Mutations at the interface of a minibinder and a HEPN domain protein

The starting design is an 87-residue helical minibinder, modelled against a HEPN domain-containing protein from Chloroflexota. All structures and changes in binding described here come from computation, and none has been confirmed by measurement.

Target sequence: MTDPETQTEKHTRLARQLLDDAKHEIAAGDLVQGSEKLWGATSQALMAYCASRGIPHSKYANRRHAAFQLAEQMGNPFIRATFGVAESCHSNFYNDWMEQEHLDGYLPDIEALVNIVLDARAEQ

Starting binder sequence: SRLKRLRELAAVILSFFREIADDLDFFNAQPVVAQVENGDERGRDALARVVLRSEEQTRKMREYIEKNGSAEQRRLFDAFVEEVRRQ

Predicted starting complex, target first:
């Protein structure tokens, strides 16, 4: 039996799982589910980052603040802009407005964002 | 009527988002409620997705309605969940 999973480890695993699920759903044309999982992957990555630093992460405002702060600290406006794309993906779950071509373009950007955030979680 | 019941369900779900969910979810839920109010068939489908987004969300909504809603709202919610899961 292994040690219990930490919150950081849990959120990291969920971020990667949701990103993989999103890839499959978008490829299959399930755009509502795929877009929601892009938002989910982004959210879980930010939760892993916050958990690794012992800061609050349960609310959207916590995750938004973390994304914007990280963008500023790294001097990387891609982070802020792509977090906005993830927010739009979440709105697509409610309102089903995105097309295949939207998500085909957003997927690699969201994957890059998730990787940046998860790398930052490890750097304490 | 069916539309009247759906509007009542949408109203109590919006109150859940206002009071329990985060600001982004509340913002995104408002167009769904508007679709339902207008009799747009997409509104029902959107409500179904929202209510069944995850087991946790369905549970939190039911708990909110049990604590803060009427018995009729609870019955409408449970019937809606059951109906959607059969599809």

The binder surrounds the target's Y94 with F17 from helix 1, D25, N28, A29 and V32 from helix 2, and R49 and V50 from helix 3. To one side, binder D22 and L24 reach the target's Y60; to the other, binder R53 pairs with the target's E36. Every mutation below is in the binder, and each variant is compared with the current lead, initially the starting design.

1. P31S+R49Y alters a helix 2 proline that grazes target N95 and a helix 3 arginine that lies against target F93 and hydrogen-bonds to the backbone of F93 and Y94. The pair is predicted to impair binding severely. No reliable complex emerges, so the new contacts are unknown. Tyrosine may be unable to reach the backbone as arginine's long, flexible side chain does.

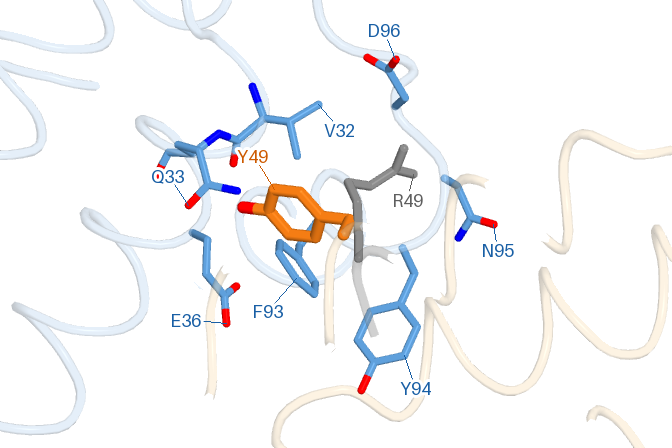
R49Y, overlaid on the lead's pose near target F93, Y94 and N95, with the old side chain gray, the new one orange and target residues blue. Only one of the repeated predictions is pictured each time, with dashes for its possible hydrogen bonds; the text goes by what most predictions agree on, which may be fewer bonds.

2. N28H+R49H replaces the helix 2 asparagine resting on target S91 and Y94, along with the backbone-binding arginine. Binding is predicted to be greatly impaired, and the binder's placement becomes uncertain. Histidine is bulkier than asparagine and shorter than arginine, so either site could be responsible.

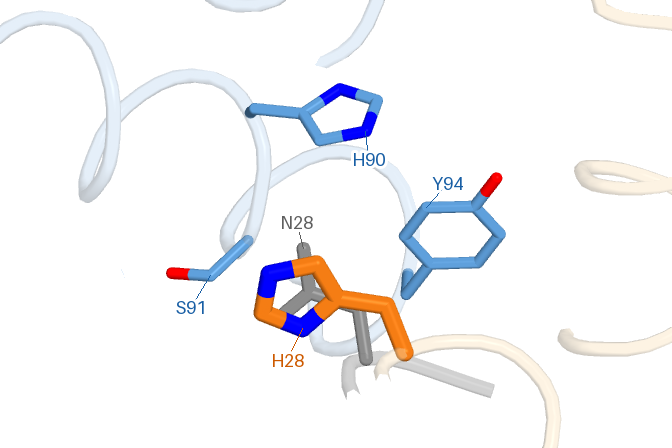
N28H beside target H90, S91 and Y94.

3. L24F+V32I+R53E changes the leucine touching target W39, Y60 and H90, the valine against target Y94, and the arginine that lies on target F93 and forms a salt bridge with E36. The variant is predicted to impair binding sharply. It has no dependable pose, but a glutamate facing target E36 would plausibly turn attraction into repulsion.

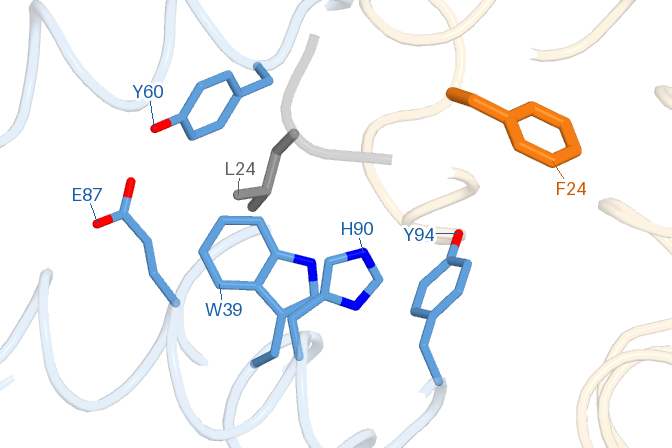
L24F, superposed on the lead's pose, among target W39, Y60 and H90.

4. N28F+P31L puts larger hydrophobic residues on helix 2, where asparagine meets target S91 and Y94 and proline brushes N95. The predicted result is heavily impaired binding, without a settled arrangement of the chains. Phenylalanine may crowd the site, or losing proline may reshape the helix.

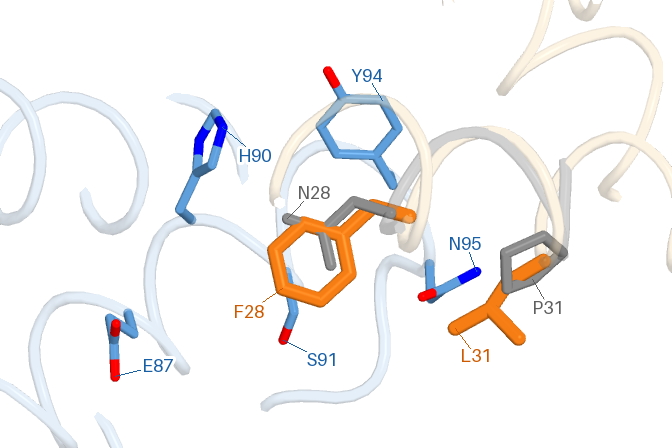
N28F and P31L near target S91, Y94 and N95.

5. A29R+R49K+R53H affects the alanine against target Y94 and the arginines that engage the target's F93–Y94 backbone and E36. These mutations are predicted to impair binding greatly, and the model cannot place the binder securely. Lysine keeps the charge but lacks arginine's flat hydrogen-bonding group, while a mostly neutral histidine would probably lose the salt bridge.

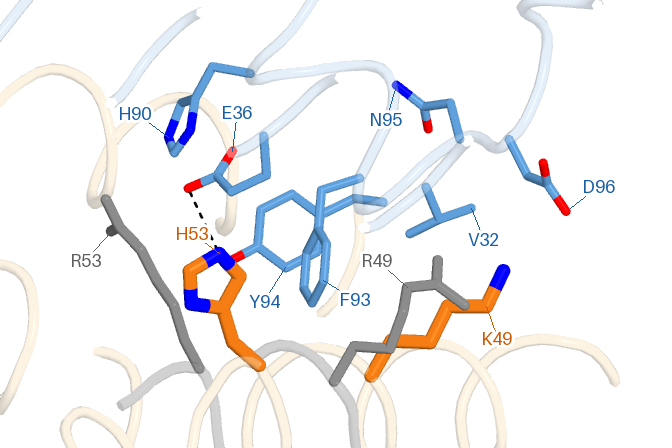
R53H and R49K with target E36, F93 and Y94.

6. D22R+P31N+A46P replaces the loop aspartate that touches target Y60 and pairs with R63, plus two residues in marginal contact with target N95 and Y94, respectively. A large impairment of binding is predicted, with no trustworthy complex. Arginine could repel target R63, and proline could disrupt binder helix 3.

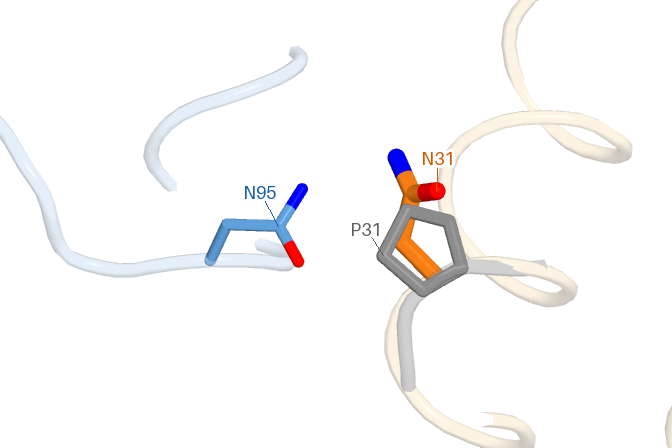
P31N, set on the lead's pose, next to target N95.

7. F17E+R49K exchanges the helix 1 phenylalanine against target Y94 and the arginine bound to the target backbone. Here the prediction is badly impaired binding, and the interface is left undefined. Placing a charge where an aromatic ring sat may be costly, so the lysine cannot be blamed alone.

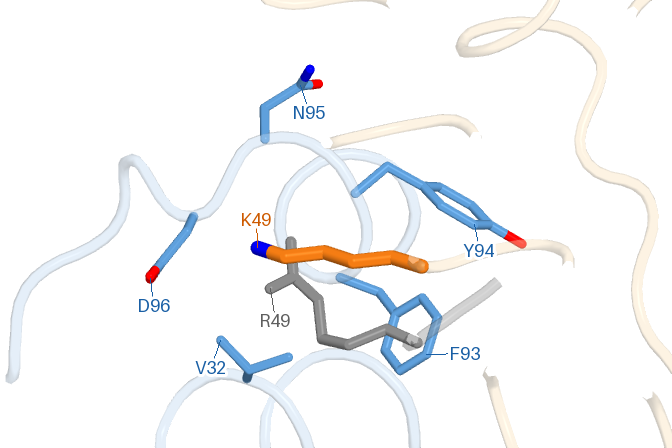
R49K facing target F93, Y94 and N95.

8. D22E+A29V+V32A lengthens the acidic partner of target R63 and swaps the sizes of two residues touching target Y94. The combination is predicted to impair binding substantially. Although no reliable contacts are available to explain it, the result suggests that preserving charge and hydrophobicity is insufficient when shape changes.

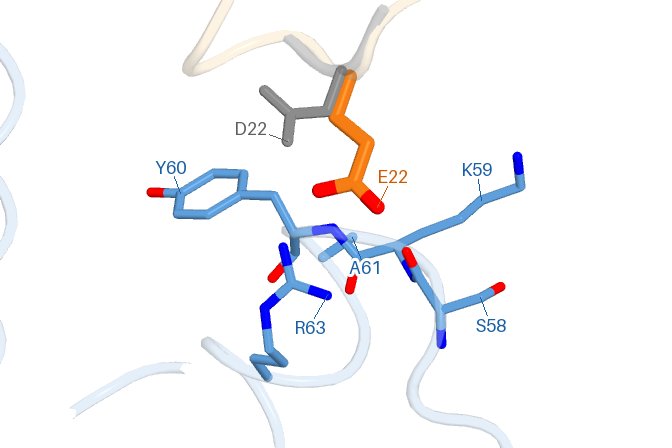
D22E, overlaid on the lead's pose, near target K59, Y60 and R63.

9. D22S+A29Q+R53Q neutralizes the partners of target R63 and E36 and enlarges the alanine beside target Y94. Binding is predicted to be severely impaired, and the pose is doubtful. Neither salt bridge can form with these side chains, which is a plausible cause.

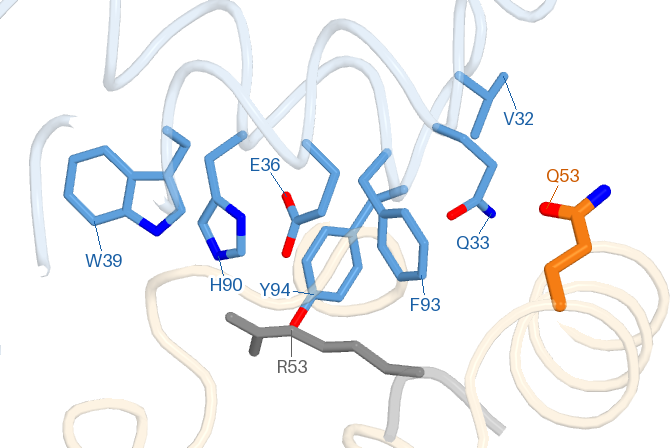
R53Q, placed on the lead's pose, beside target E36 and F93.

10. L24Q+R49Y alters the leucine among target W39, Y60 and H90 and the arginine at the target's F93–Y94 backbone. This pair is predicted to impair binding greatly, yielding no credible complex. It shares R49Y with variant 1, pointing to the loss of arginine without excluding a cost from glutamine.

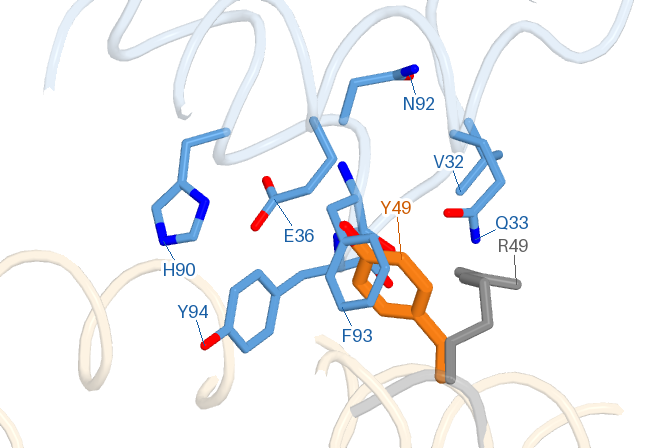
R49Y, superposed on the lead's pose, near target E36, F93 and Y94.

11. D22S+V50E removes the charge paired with target R63 and introduces one at the helix 3 valine touching target Y94. The predicted effect is a steep impairment of binding, with the binder's position unresolved. A lost salt bridge and a partly buried carboxylate could each contribute.

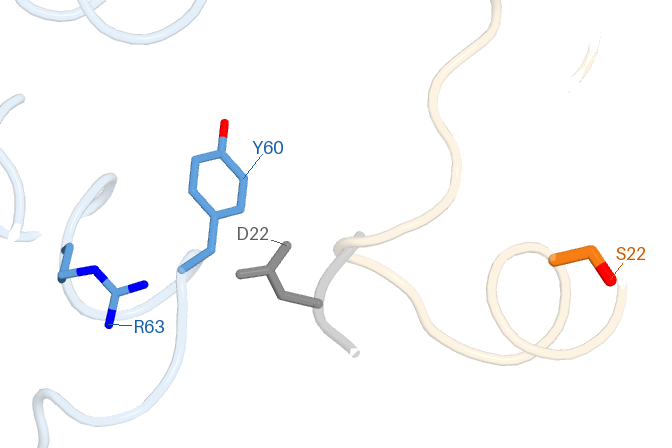
D22S, set on the lead's pose, with target Y60 and R63.

12. D22N+R49H replaces the aspartate paired with target R63 and the arginine bonded to the target backbone. The variant is predicted to impair binding severely and gives no dependable pose. Asparagine retains aspartate's shape, so any cost at that position probably reflects the missing charge, though R49H might account for the whole effect.

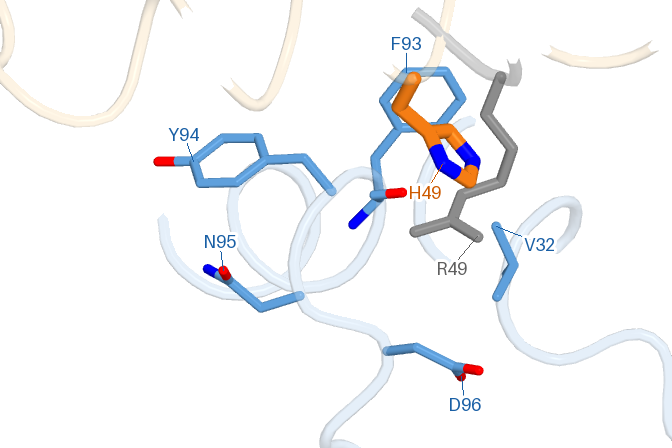
R49H near target F93, Y94 and N95.

13. D25G+A29K changes the helix 2 aspartate that hydrogen-bonds to target H90 and Y94, and the alanine against Y94. Binding is predicted to be heavily impaired, with no convincing interface. Glycine cannot make those side-chain bonds and may loosen the helix. The starting design remains the current lead.

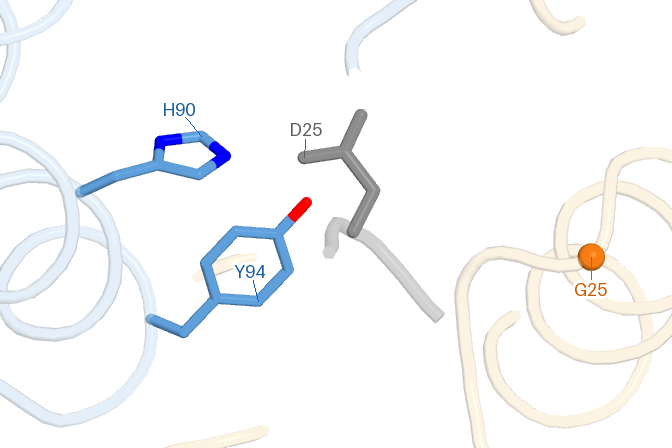
D25G, overlaid on the lead's pose, beside target H90 and Y94.

14. F26Y+Q35R changes two helix 2 residues that have no persistent contact with the target. The pair is predicted to improve binding and becomes the current lead. Binder R35 now lies against target N95 and hydrogen-bonds to it, while Y26 still makes no lasting contact. Arginine's reach probably extends the interface, although an indirect contribution from tyrosine cannot be excluded.

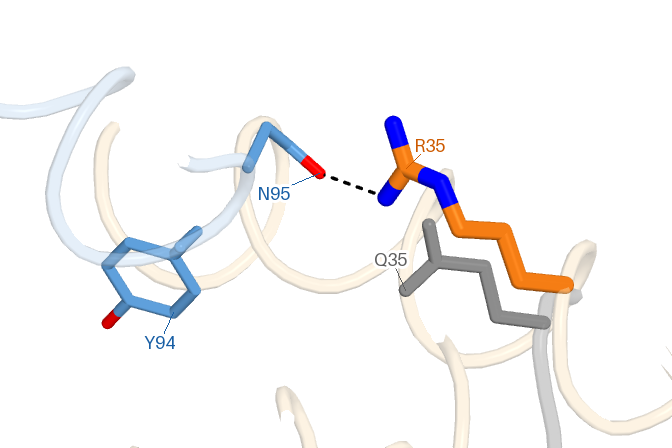
Q35R with target Y94 and N95.

15. L24D+N28F+R49D, made on the new lead, replaces the leucine touching target W39, Y60 and H90, the asparagine on target S91 and Y94, and the backbone-binding arginine. It is predicted to impair binding greatly and is not kept. No reliable pose is found. Aspartate cannot donate arginine's hydrogen bonds, and N28F may crowd the site, as suggested for variant 4.

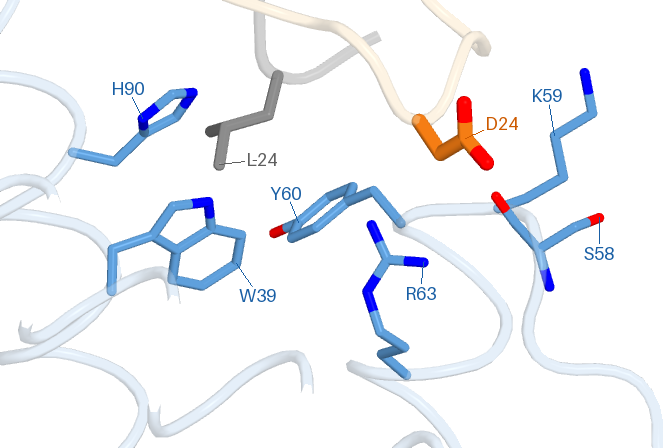
L24D, placed on the lead's pose, among target W39, Y60, R63 and H90.

16. R7Q+L24D+A29M changes a helix 1 arginine with no lasting target contact, the leucine among target W39, Y60 and H90, and the alanine against target Y94. The combination is predicted to improve binding and becomes the current lead. Binder D24 gives up target W39 but still touches Y60 and H90, and gains a hydrogen bond to H90. Binder M29 rests on target Y94, binder R53 acquires a hydrogen bond to that tyrosine, and Q7 stays out of contact. The added polar bonds and methionine's flexible nonpolar surface may all help, but no mutation is isolated. L24D is evidently tolerated here, which shifts suspicion in variant 15 toward N28F and R49D.

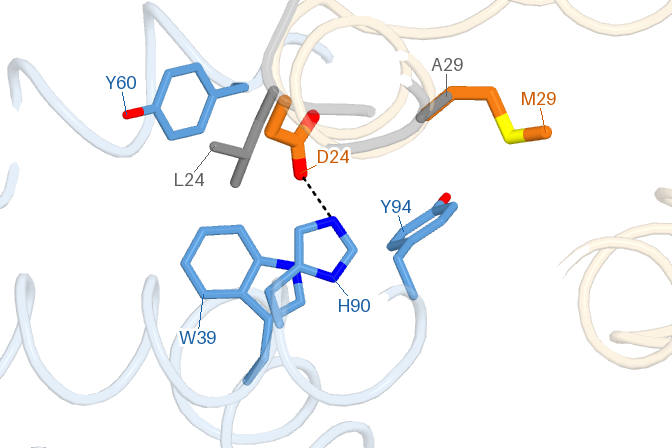
L24D and A29M with target W39, Y60, H90 and Y94.

The best design overall is variant 16, which carries R7Q+L24D+F26Y+A29M+Q35R. It has a confidently modelled interface and is predicted to bind far better than the starting design.

Final binder sequence: SRLKRLQELAAVILSFFREIADDDDYFNMQPVVARVENGDERGRDALARVVLRSEEQTRKMREYIEKNGSAEQRRLFDAFVEEVRRQ

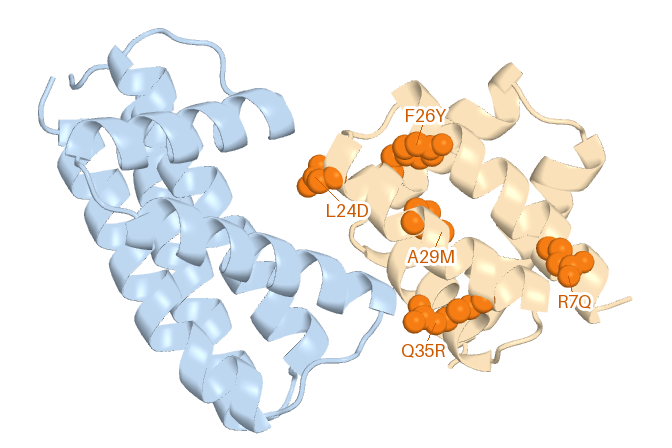
The whole final complex, with the target pale blue, the binder pale orange and side chains that differ from the start as orange spheres.

The predictions favor a binder that encloses the target's Y94 with both nonpolar and polar groups. Binder M29, V32 and V50 supply the nonpolar surface, a compact N28 fits against target S91 and Y94, and D25 hydrogen-bonds to target H90 and Y94. Around this centre, they favor aspartate at binder position 22 for target R63 and the Y60 backbone, arginine at 49 for the target's F93–Y94 backbone, and arginine at 53 for target E36 and Y94. Both gains leave these anchors intact and add hydrogen bonds nearby, from binder R35 to target N95 and from binder D24 to target H90.

The predictions argue against replacing binder D22, D25, R49 or R53, and against rings at position 28 or acidic residues at 17 and 50. Variants that replace P31 also fare poorly, which its slight contact does not explain. Because every variant combines mutations, these cautions are inferences: a residue found in a poor combination, as D24 is, can still belong in a design predicted to bind better.